The target was a dinitrogenase iron-molybdenum cofactor biosynthesis domain-containing protein from Chloroflexota.

Target sequence: MKIVVTADGNDLDAQVSPFFGRCPTYVLVDTDTLEFEAIANPAAAARGGAGVRAAQFVVEQGAGAVLTGNVGPNAYYVLRSANVPIYRTGEGTVRQAVEAYKSGALQAAQQANVQPHAGMGGFGRRSMSGGA

Starting minibinder: MSKEELARARLRILRRRARRDGRLEEFEHMKRFARYAMREGDFERALRYIRIFGFEDLGIHLP

In silico complex, binder last:
Amino acid sequence: MKIVVTADGNDLDAQVSPFFGRCPTYVLVDTDTLEFEAIANPAAAARGGAGVRAAQFVVEQGAGAVLTGNVGPNAYYVLRSANVPIYRTGEGTVRQAVEAYKSGALQAAQQANVQPHAGMGGFGRRSMSGGA
Amino acid sequence: MSKEELARARLRILRRRARRDGRLEEFEHMKRFARYAMREGDFERALRYIRIFGFEDLGIHLP
């Protein structure tokens, strides 16, 4: 199966990125063979809507699952709508994340803990991600 | 100040704002990645994570 891992580099020894929409690279990995392809994230420098644009791009690459440190609500909805499951990773390499996925050790991302925006809006964007 | 000192100072700022905004869990998860980068000497990557989280999730422009 082909999966996508958010990364800060171009191979299996690259670090997993904590960001889905703003990571520099997606590493597309075949979980059976560990063959991989590094693909630049076209949304990384977008002024707004990076999560949606990145999610659409990843769906277009034919990903069967996404491994990422965090994922925002807009990207989550695009990926979920395309039936692409999302798994949260810890820090470490792409290889370690793929191994954890294959062993069933990764937690699926859920939106059950969405919190309303609680702070001042200021100059930032509103987030629908929640805490537990 | 060194990049390490800057990263640590900015993490303290982000933590206070994340707690105020009810985003502490997300902050602590990103912080694990930033601290891992710093332990490996990659302060540039840590500062990038800090800047992205601040701007994208909290609406803060860090100096």

All structures and binding effects described here were computed, not measured.

Step 1 made E25M and E26T in the binder's helix 2, where the glutamates grazed target R88 and N70, respectively. The pair was predicted to be strongly deleterious, and the starting design remained the baseline. No reliable binding mode emerged, a loss that such faint contacts did not explain.

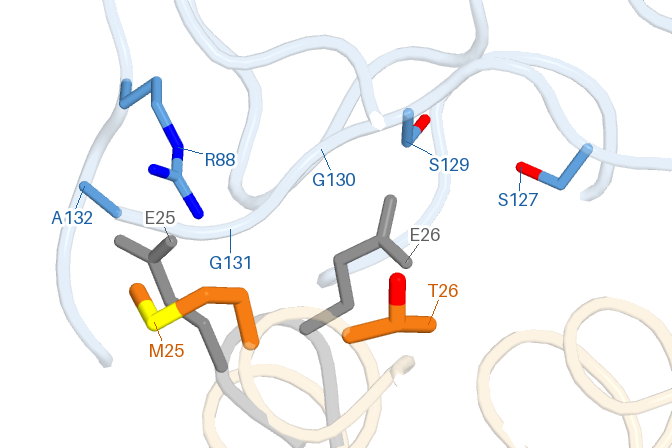
E25M and E26T overlaid on the baseline pose near target R88 and S129, with old side chains gray, new ones orange and target residues blue. In every panel, a dashed line is a polar contact in that particular model; the discussion ignores those that don't recur across predictions.

Step 2 combined D21E, E25Q and F33L. Binder D21 had no stable contact and E25 brushed target R88, while F33 nestled among target V16, S17, P18, G69, G90 and E91. The variant was predicted to bind much more weakly and was dropped. It could not be placed reliably, perhaps because leucine filled this loop-lined pocket less fully than a phenyl ring.

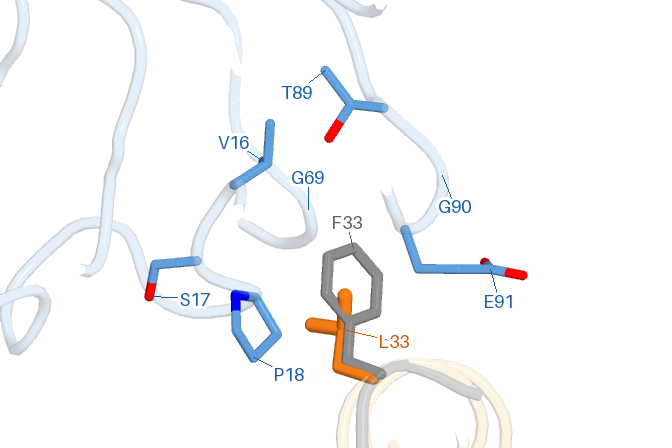
F33L overlaid on the baseline pose among target V16, P18, G69 and E91.

In step 3, R23E reversed a charge that skimmed target Q115, and I52F enlarged a helix 3 residue resting against target F19 and R22. Predicted to be highly deleterious, both were discarded. The binding mode was uncertain; crowding by the new ring was one possible cause.

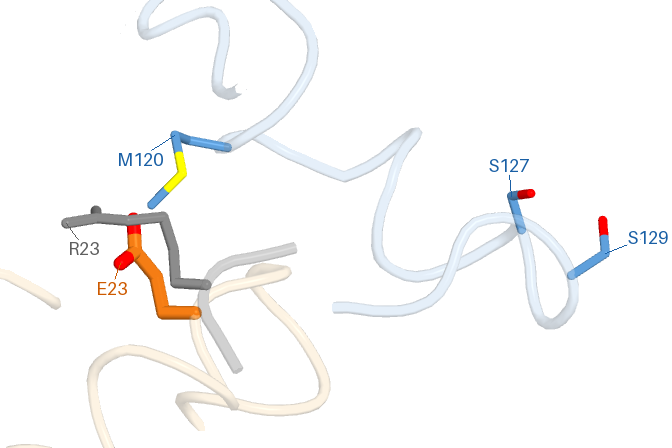
R23E with target M120, S127 and S129.

Step 4 paired G22Y, at a loop glycine lightly touching target Q115, with Y49F, at a tyrosine that hydrogen-bonded to target D8 and lay against D8, P18 and F19. Much weaker binding was predicted, so the baseline stood. No convincing complex formed. Phenylalanine lacks the hydroxyl for the D8 bond, though replacing a flexible glycine may also have hurt.

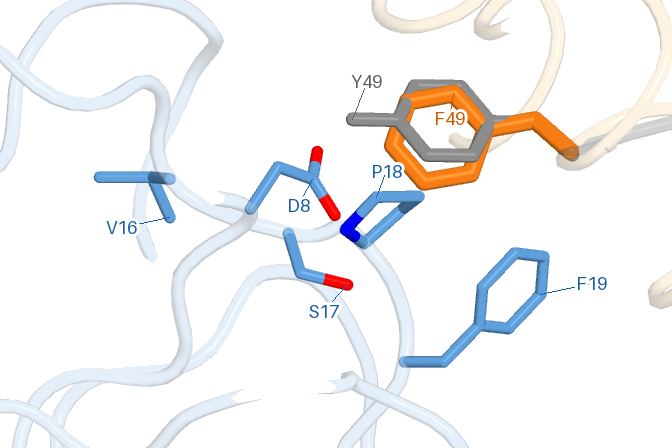
Y49F overlaid on the baseline pose beside target D8, P18 and F19.

Step 5 introduced E40T and R45A. Binder E40 just reached target Q15, and R45 leaned on target D8 and Q15. These changes were predicted to be strongly deleterious and were not kept. The binder had no clear placement, possibly because alanine was too short to cover those residues.

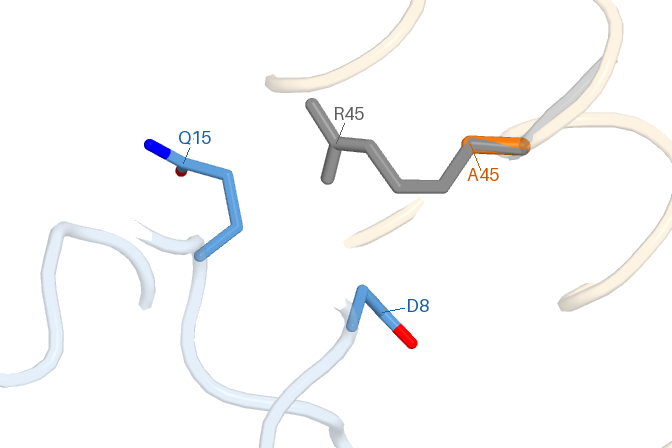
R45A overlaid on the baseline pose near target D8 and Q15.

Y36V and F53M, in step 6, replaced one ring lying against target Q15 and E91 and another against target F19. The design was predicted to bind far more weakly and was set aside. Its position was unresolved, and losing either broad aromatic face could have been responsible.

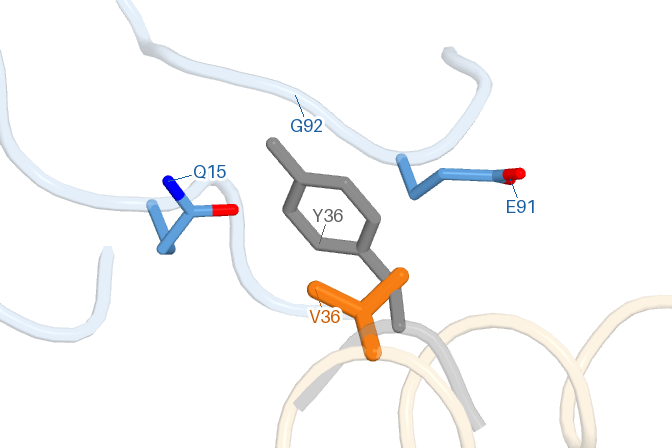
Y36V with target Q15, E91 and G92.

Step 7 made F33W in the pocket around target P18, plus R48W and E56F at residues salt-bridged to target D8 and R22, respectively. The trio was predicted to be severely deleterious and was rejected. No dependable pose remained. Tryptophan may have overfilled the pocket, but its effect could not be separated from the others.

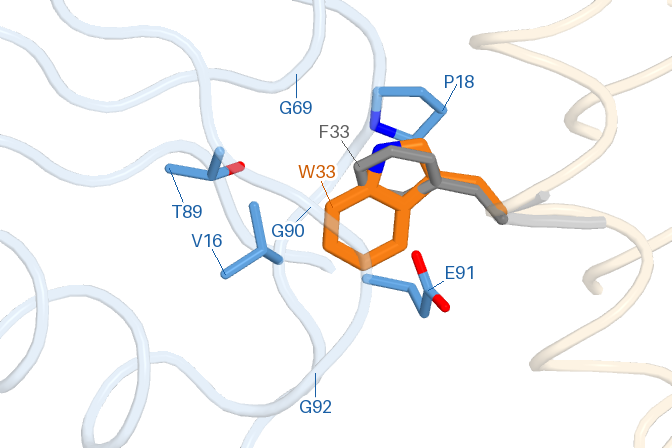
F33W overlaid on the baseline pose among target V16, P18, G69 and E91.

Step 8 brought together D21E, R23M and E56Q. Binder D21 lacked a lasting partner, R23 grazed target Q115, and E56 formed the salt bridge to target R22. Weaker binding was predicted, leaving the baseline unchanged. Neither E21 nor M23 held a contact, while Q56 hydrogen-bonded to target R22, perhaps giving up charge attraction without gaining packing in return.

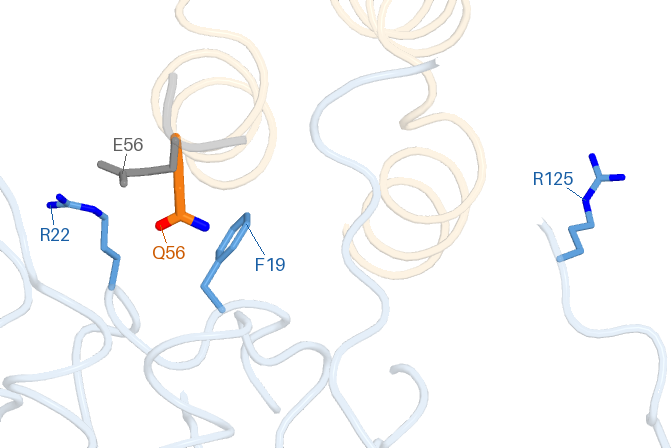
E56Q with target F19, R22 and R125.

Step 9 tried R45Y, where arginine met target D8 and Q15, and I52V, where isoleucine met target F19 and R22. The combination was predicted to be highly deleterious and went no further. There was no trustworthy pose; valine may have left a gap, or the stiffer tyrosine may have fitted poorly.

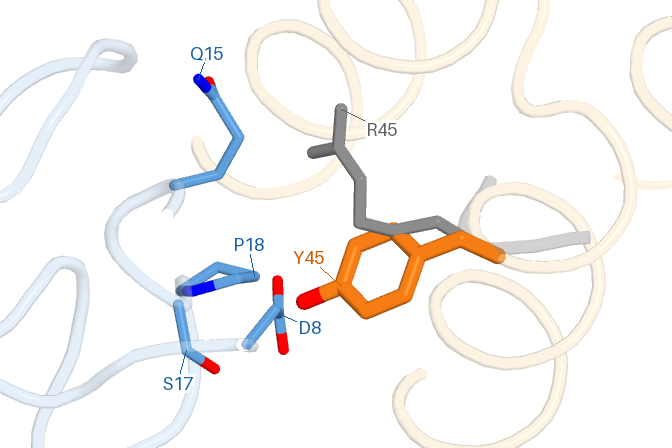
R45Y overlaid on the baseline pose near target D8, Q15 and P18.

Step 10 comprised R23Y, F33R and R45L, at residues that respectively brushed target Q115, filled the target's P18 pocket and rested on target D8 and Q15. This variant was predicted to bind much more weakly and was abandoned. It found no definite orientation, plausibly because burying arginine's charge in the pocket was costly.

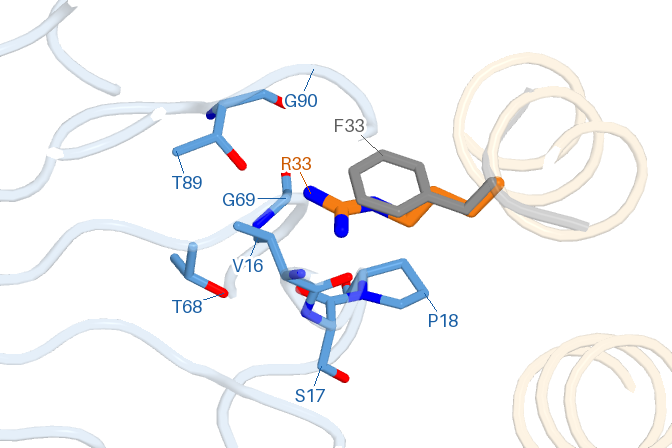
F33R overlaid on the baseline pose among target V16, P18 and G69.

Step 11 made E26H, R32K and E56Y. Binder E26 skimmed target N70, while R32 and E56 formed salt bridges with target E91 and R22, respectively. The set was predicted to be strongly beneficial and became the baseline. The pose shifted: H26 lay against target N70, made a backbone hydrogen bond with it and bonded to the backbone of target N113. Y56 both pressed against and hydrogen-bonded to target R22, whereas K32 only grazed target E91.

Elsewhere, binder R39 gained a salt bridge to target E91, H29 reached target N70 and M30 reached target P18, while Y36 left target Q15 and R45 left target D8. Rings that could both pack and hydrogen-bond probably suited these polar loops, although no change was tested alone.

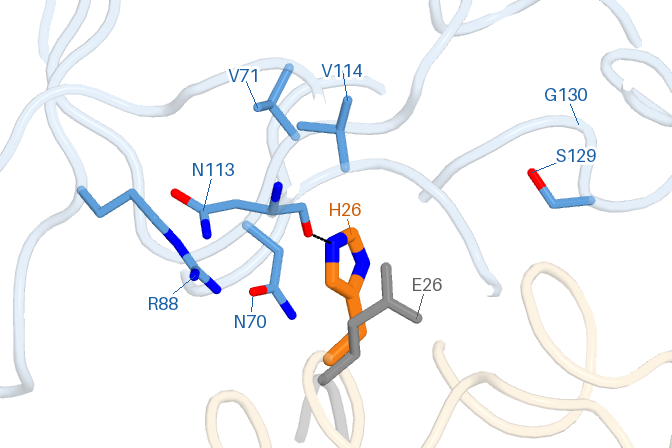
E26H with target N70, V71, R88 and N113.

In step 12, R48I replaced the arginine salt-bridged to target D8, and F53Q the ring touching target F19. Binding was predicted to be far weaker, and neither was retained. The complex was poorly defined, perhaps because polar glutamine made a poor partner for the target's phenyl ring, or because the charge pair was lost.

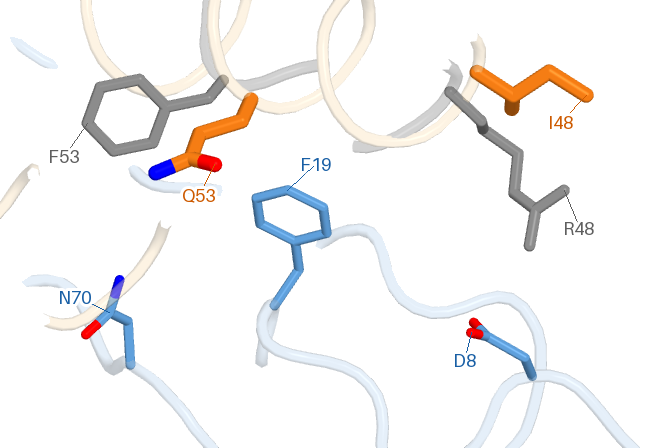
R48I and F53Q overlaid on the baseline pose near target D8, F19 and N70.

Step 13 joined Y36R, at the ring resting on target E91, with D57F, at an aspartate faintly contacting target G131 and A132. The pair was predicted to be strongly deleterious and was dropped. No reliable arrangement appeared, suggesting that a possible charge pair with target E91 did not make up for the side chains removed.

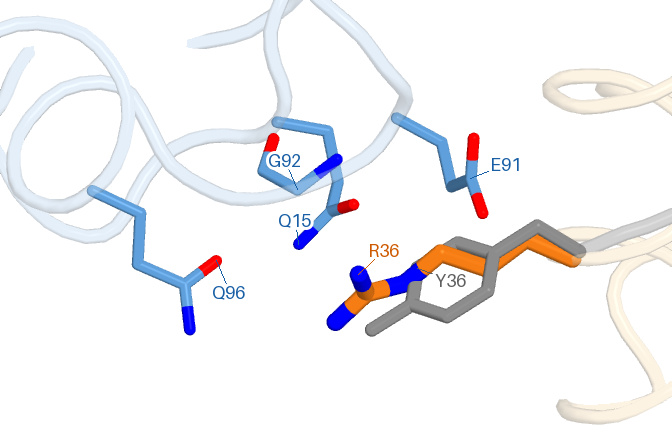
Y36R with target Q15, E91, G92 and Q96.

Step 14 introduced G22D and R23K. Binder G22 lightly touched target P116 and H117, and R23 brushed target P116, M128 and S129. The design was predicted to bind more tightly and took over as the baseline. D22 settled against target P116 and H117, hydrogen-bonding to the histidine's backbone and side chain, and K23 bonded to target S129. Together they likely secured a loose edge of the interface.

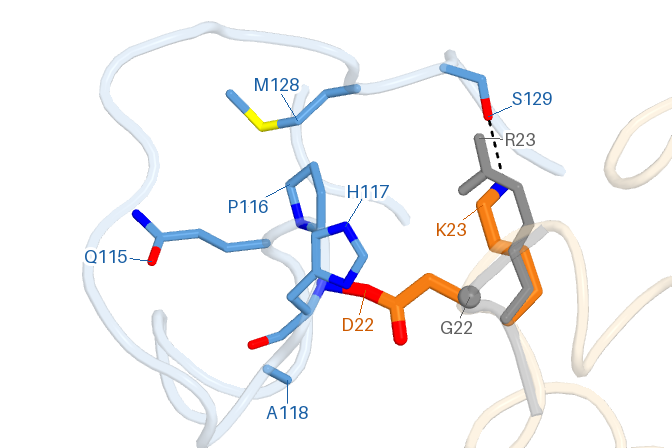
G22D and R23K with target P116, H117 and S129.

Step 15 applied Y36R and D57F to this baseline, in which Y36 still met target E91 but D57 lay against target G131 and hydrogen-bonded to the A132 backbone. Much weaker binding was predicted, and the pair was rejected. R36 kept contact with target E91, and F57 touched target F19, S129 and A132. Binder H26 reached target V114 and Y56 gained a backbone bond with target S129, but D22 lost a bond to target H117. The hydrogen bonds lost from both aspartates may have outweighed the added contacts.

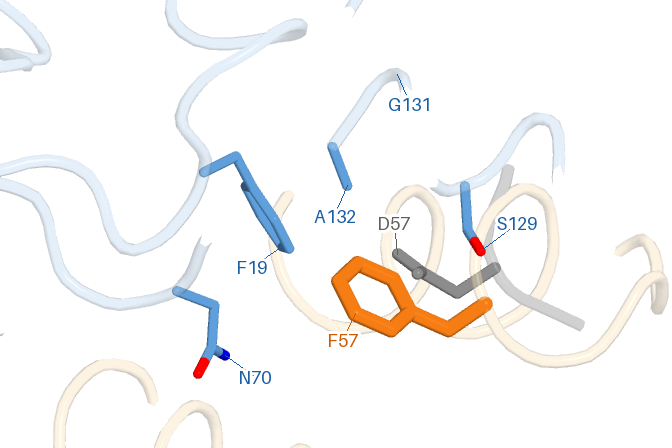
D57F with target F19, S129, G131 and A132.

Step 16 coupled F33L, in the target's P18 pocket, with R48S, at an arginine by now only grazing target D8. The changes were predicted to be highly deleterious, so the baseline held. The binder could not be positioned with confidence. Since R48 made so little contact, an underfilled pocket seemed the likelier cause.

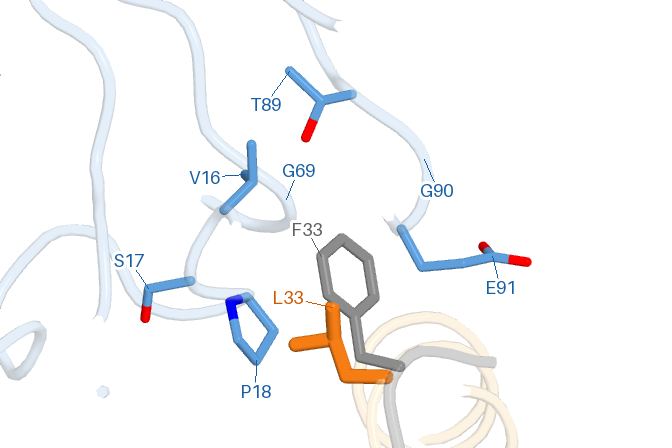
F33L overlaid on the baseline pose among target V16, S17, P18 and G90.

In step 17, E25Y replaced a glutamate now salt-bridged to target R88, and Y36H the tyrosine against target E91. The variant was predicted to bind far more weakly and was discarded. H36 stayed on target E91, but Y25 had no lasting partner. Binder D22 lost a bond to target H117, and H29 and M30 lost their packing with target R88 and P18, respectively. Removing the salt bridge may have loosened helix 2, though the smaller ring could also have contributed.

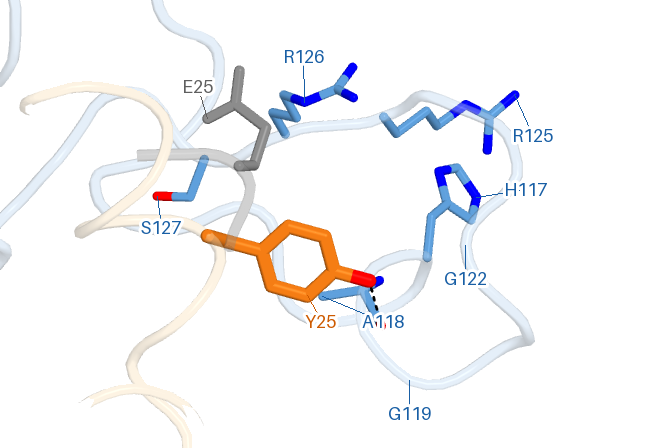
E25Y with target H117, A118, R125 and R126.

Step 18 made M30N, where methionine covered target P18 and F19, and I52L, where isoleucine adjoined target F19 and R22. Together they were predicted to be strongly deleterious and were not adopted. No credible pose resulted. Short, polar asparagine probably suited the hydrophobic patch poorly, and leucine's different branching may have added to the cost.

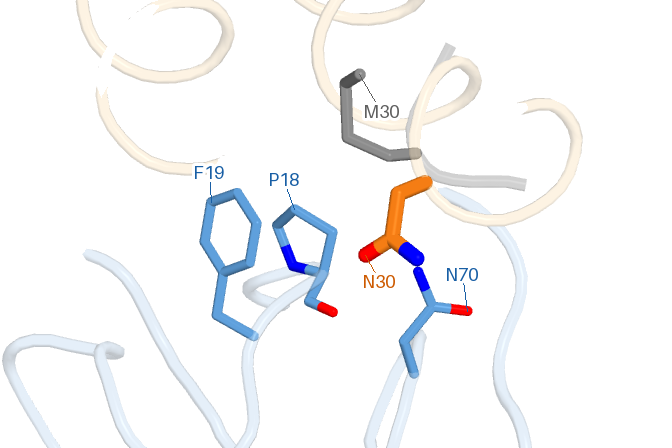
M30N overlaid on the baseline pose near target P18, F19 and N70.

The best design came from step 14, carried G22D, R23K, E26H, R32K and E56Y, and was predicted to bind much more tightly than the start.

Final sequence: MSKEELARARLRILRRRARRDDKLEHFEHMKKFARYAMREGDFERALRYIRIFGFYDLGIHLP

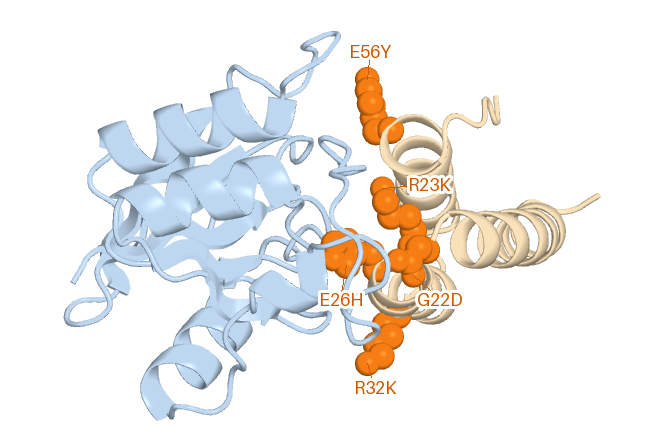
The final complex, with the target pale blue, the binder pale orange and side chains that differ from the start as orange spheres.

Because changes always came in groups, preferences at single positions remained inferences. The predictions favored a hydrophobic center on the binder: F33 in the pocket around target P18 and G69, and M30, Y49, I52 and F53 around target F19, with Y49 also bonding to target D8. Beside it, they favored polar rings, with H26 and H29 at target N70, Y36 at target E91 and Y56 at target R22. At the rim, the preferred design offered hydrogen bonds from D22, K23 and D57 to target H117, S129 and A132, and salt bridges from E25 and R39 to target R88 and E91. The predictions disfavored designs that resized or charged F33, reshaped I52, put polar side chains at binder positions 30 or 53, or replaced binder E25, Y36, R45, R48, Y49 or D57.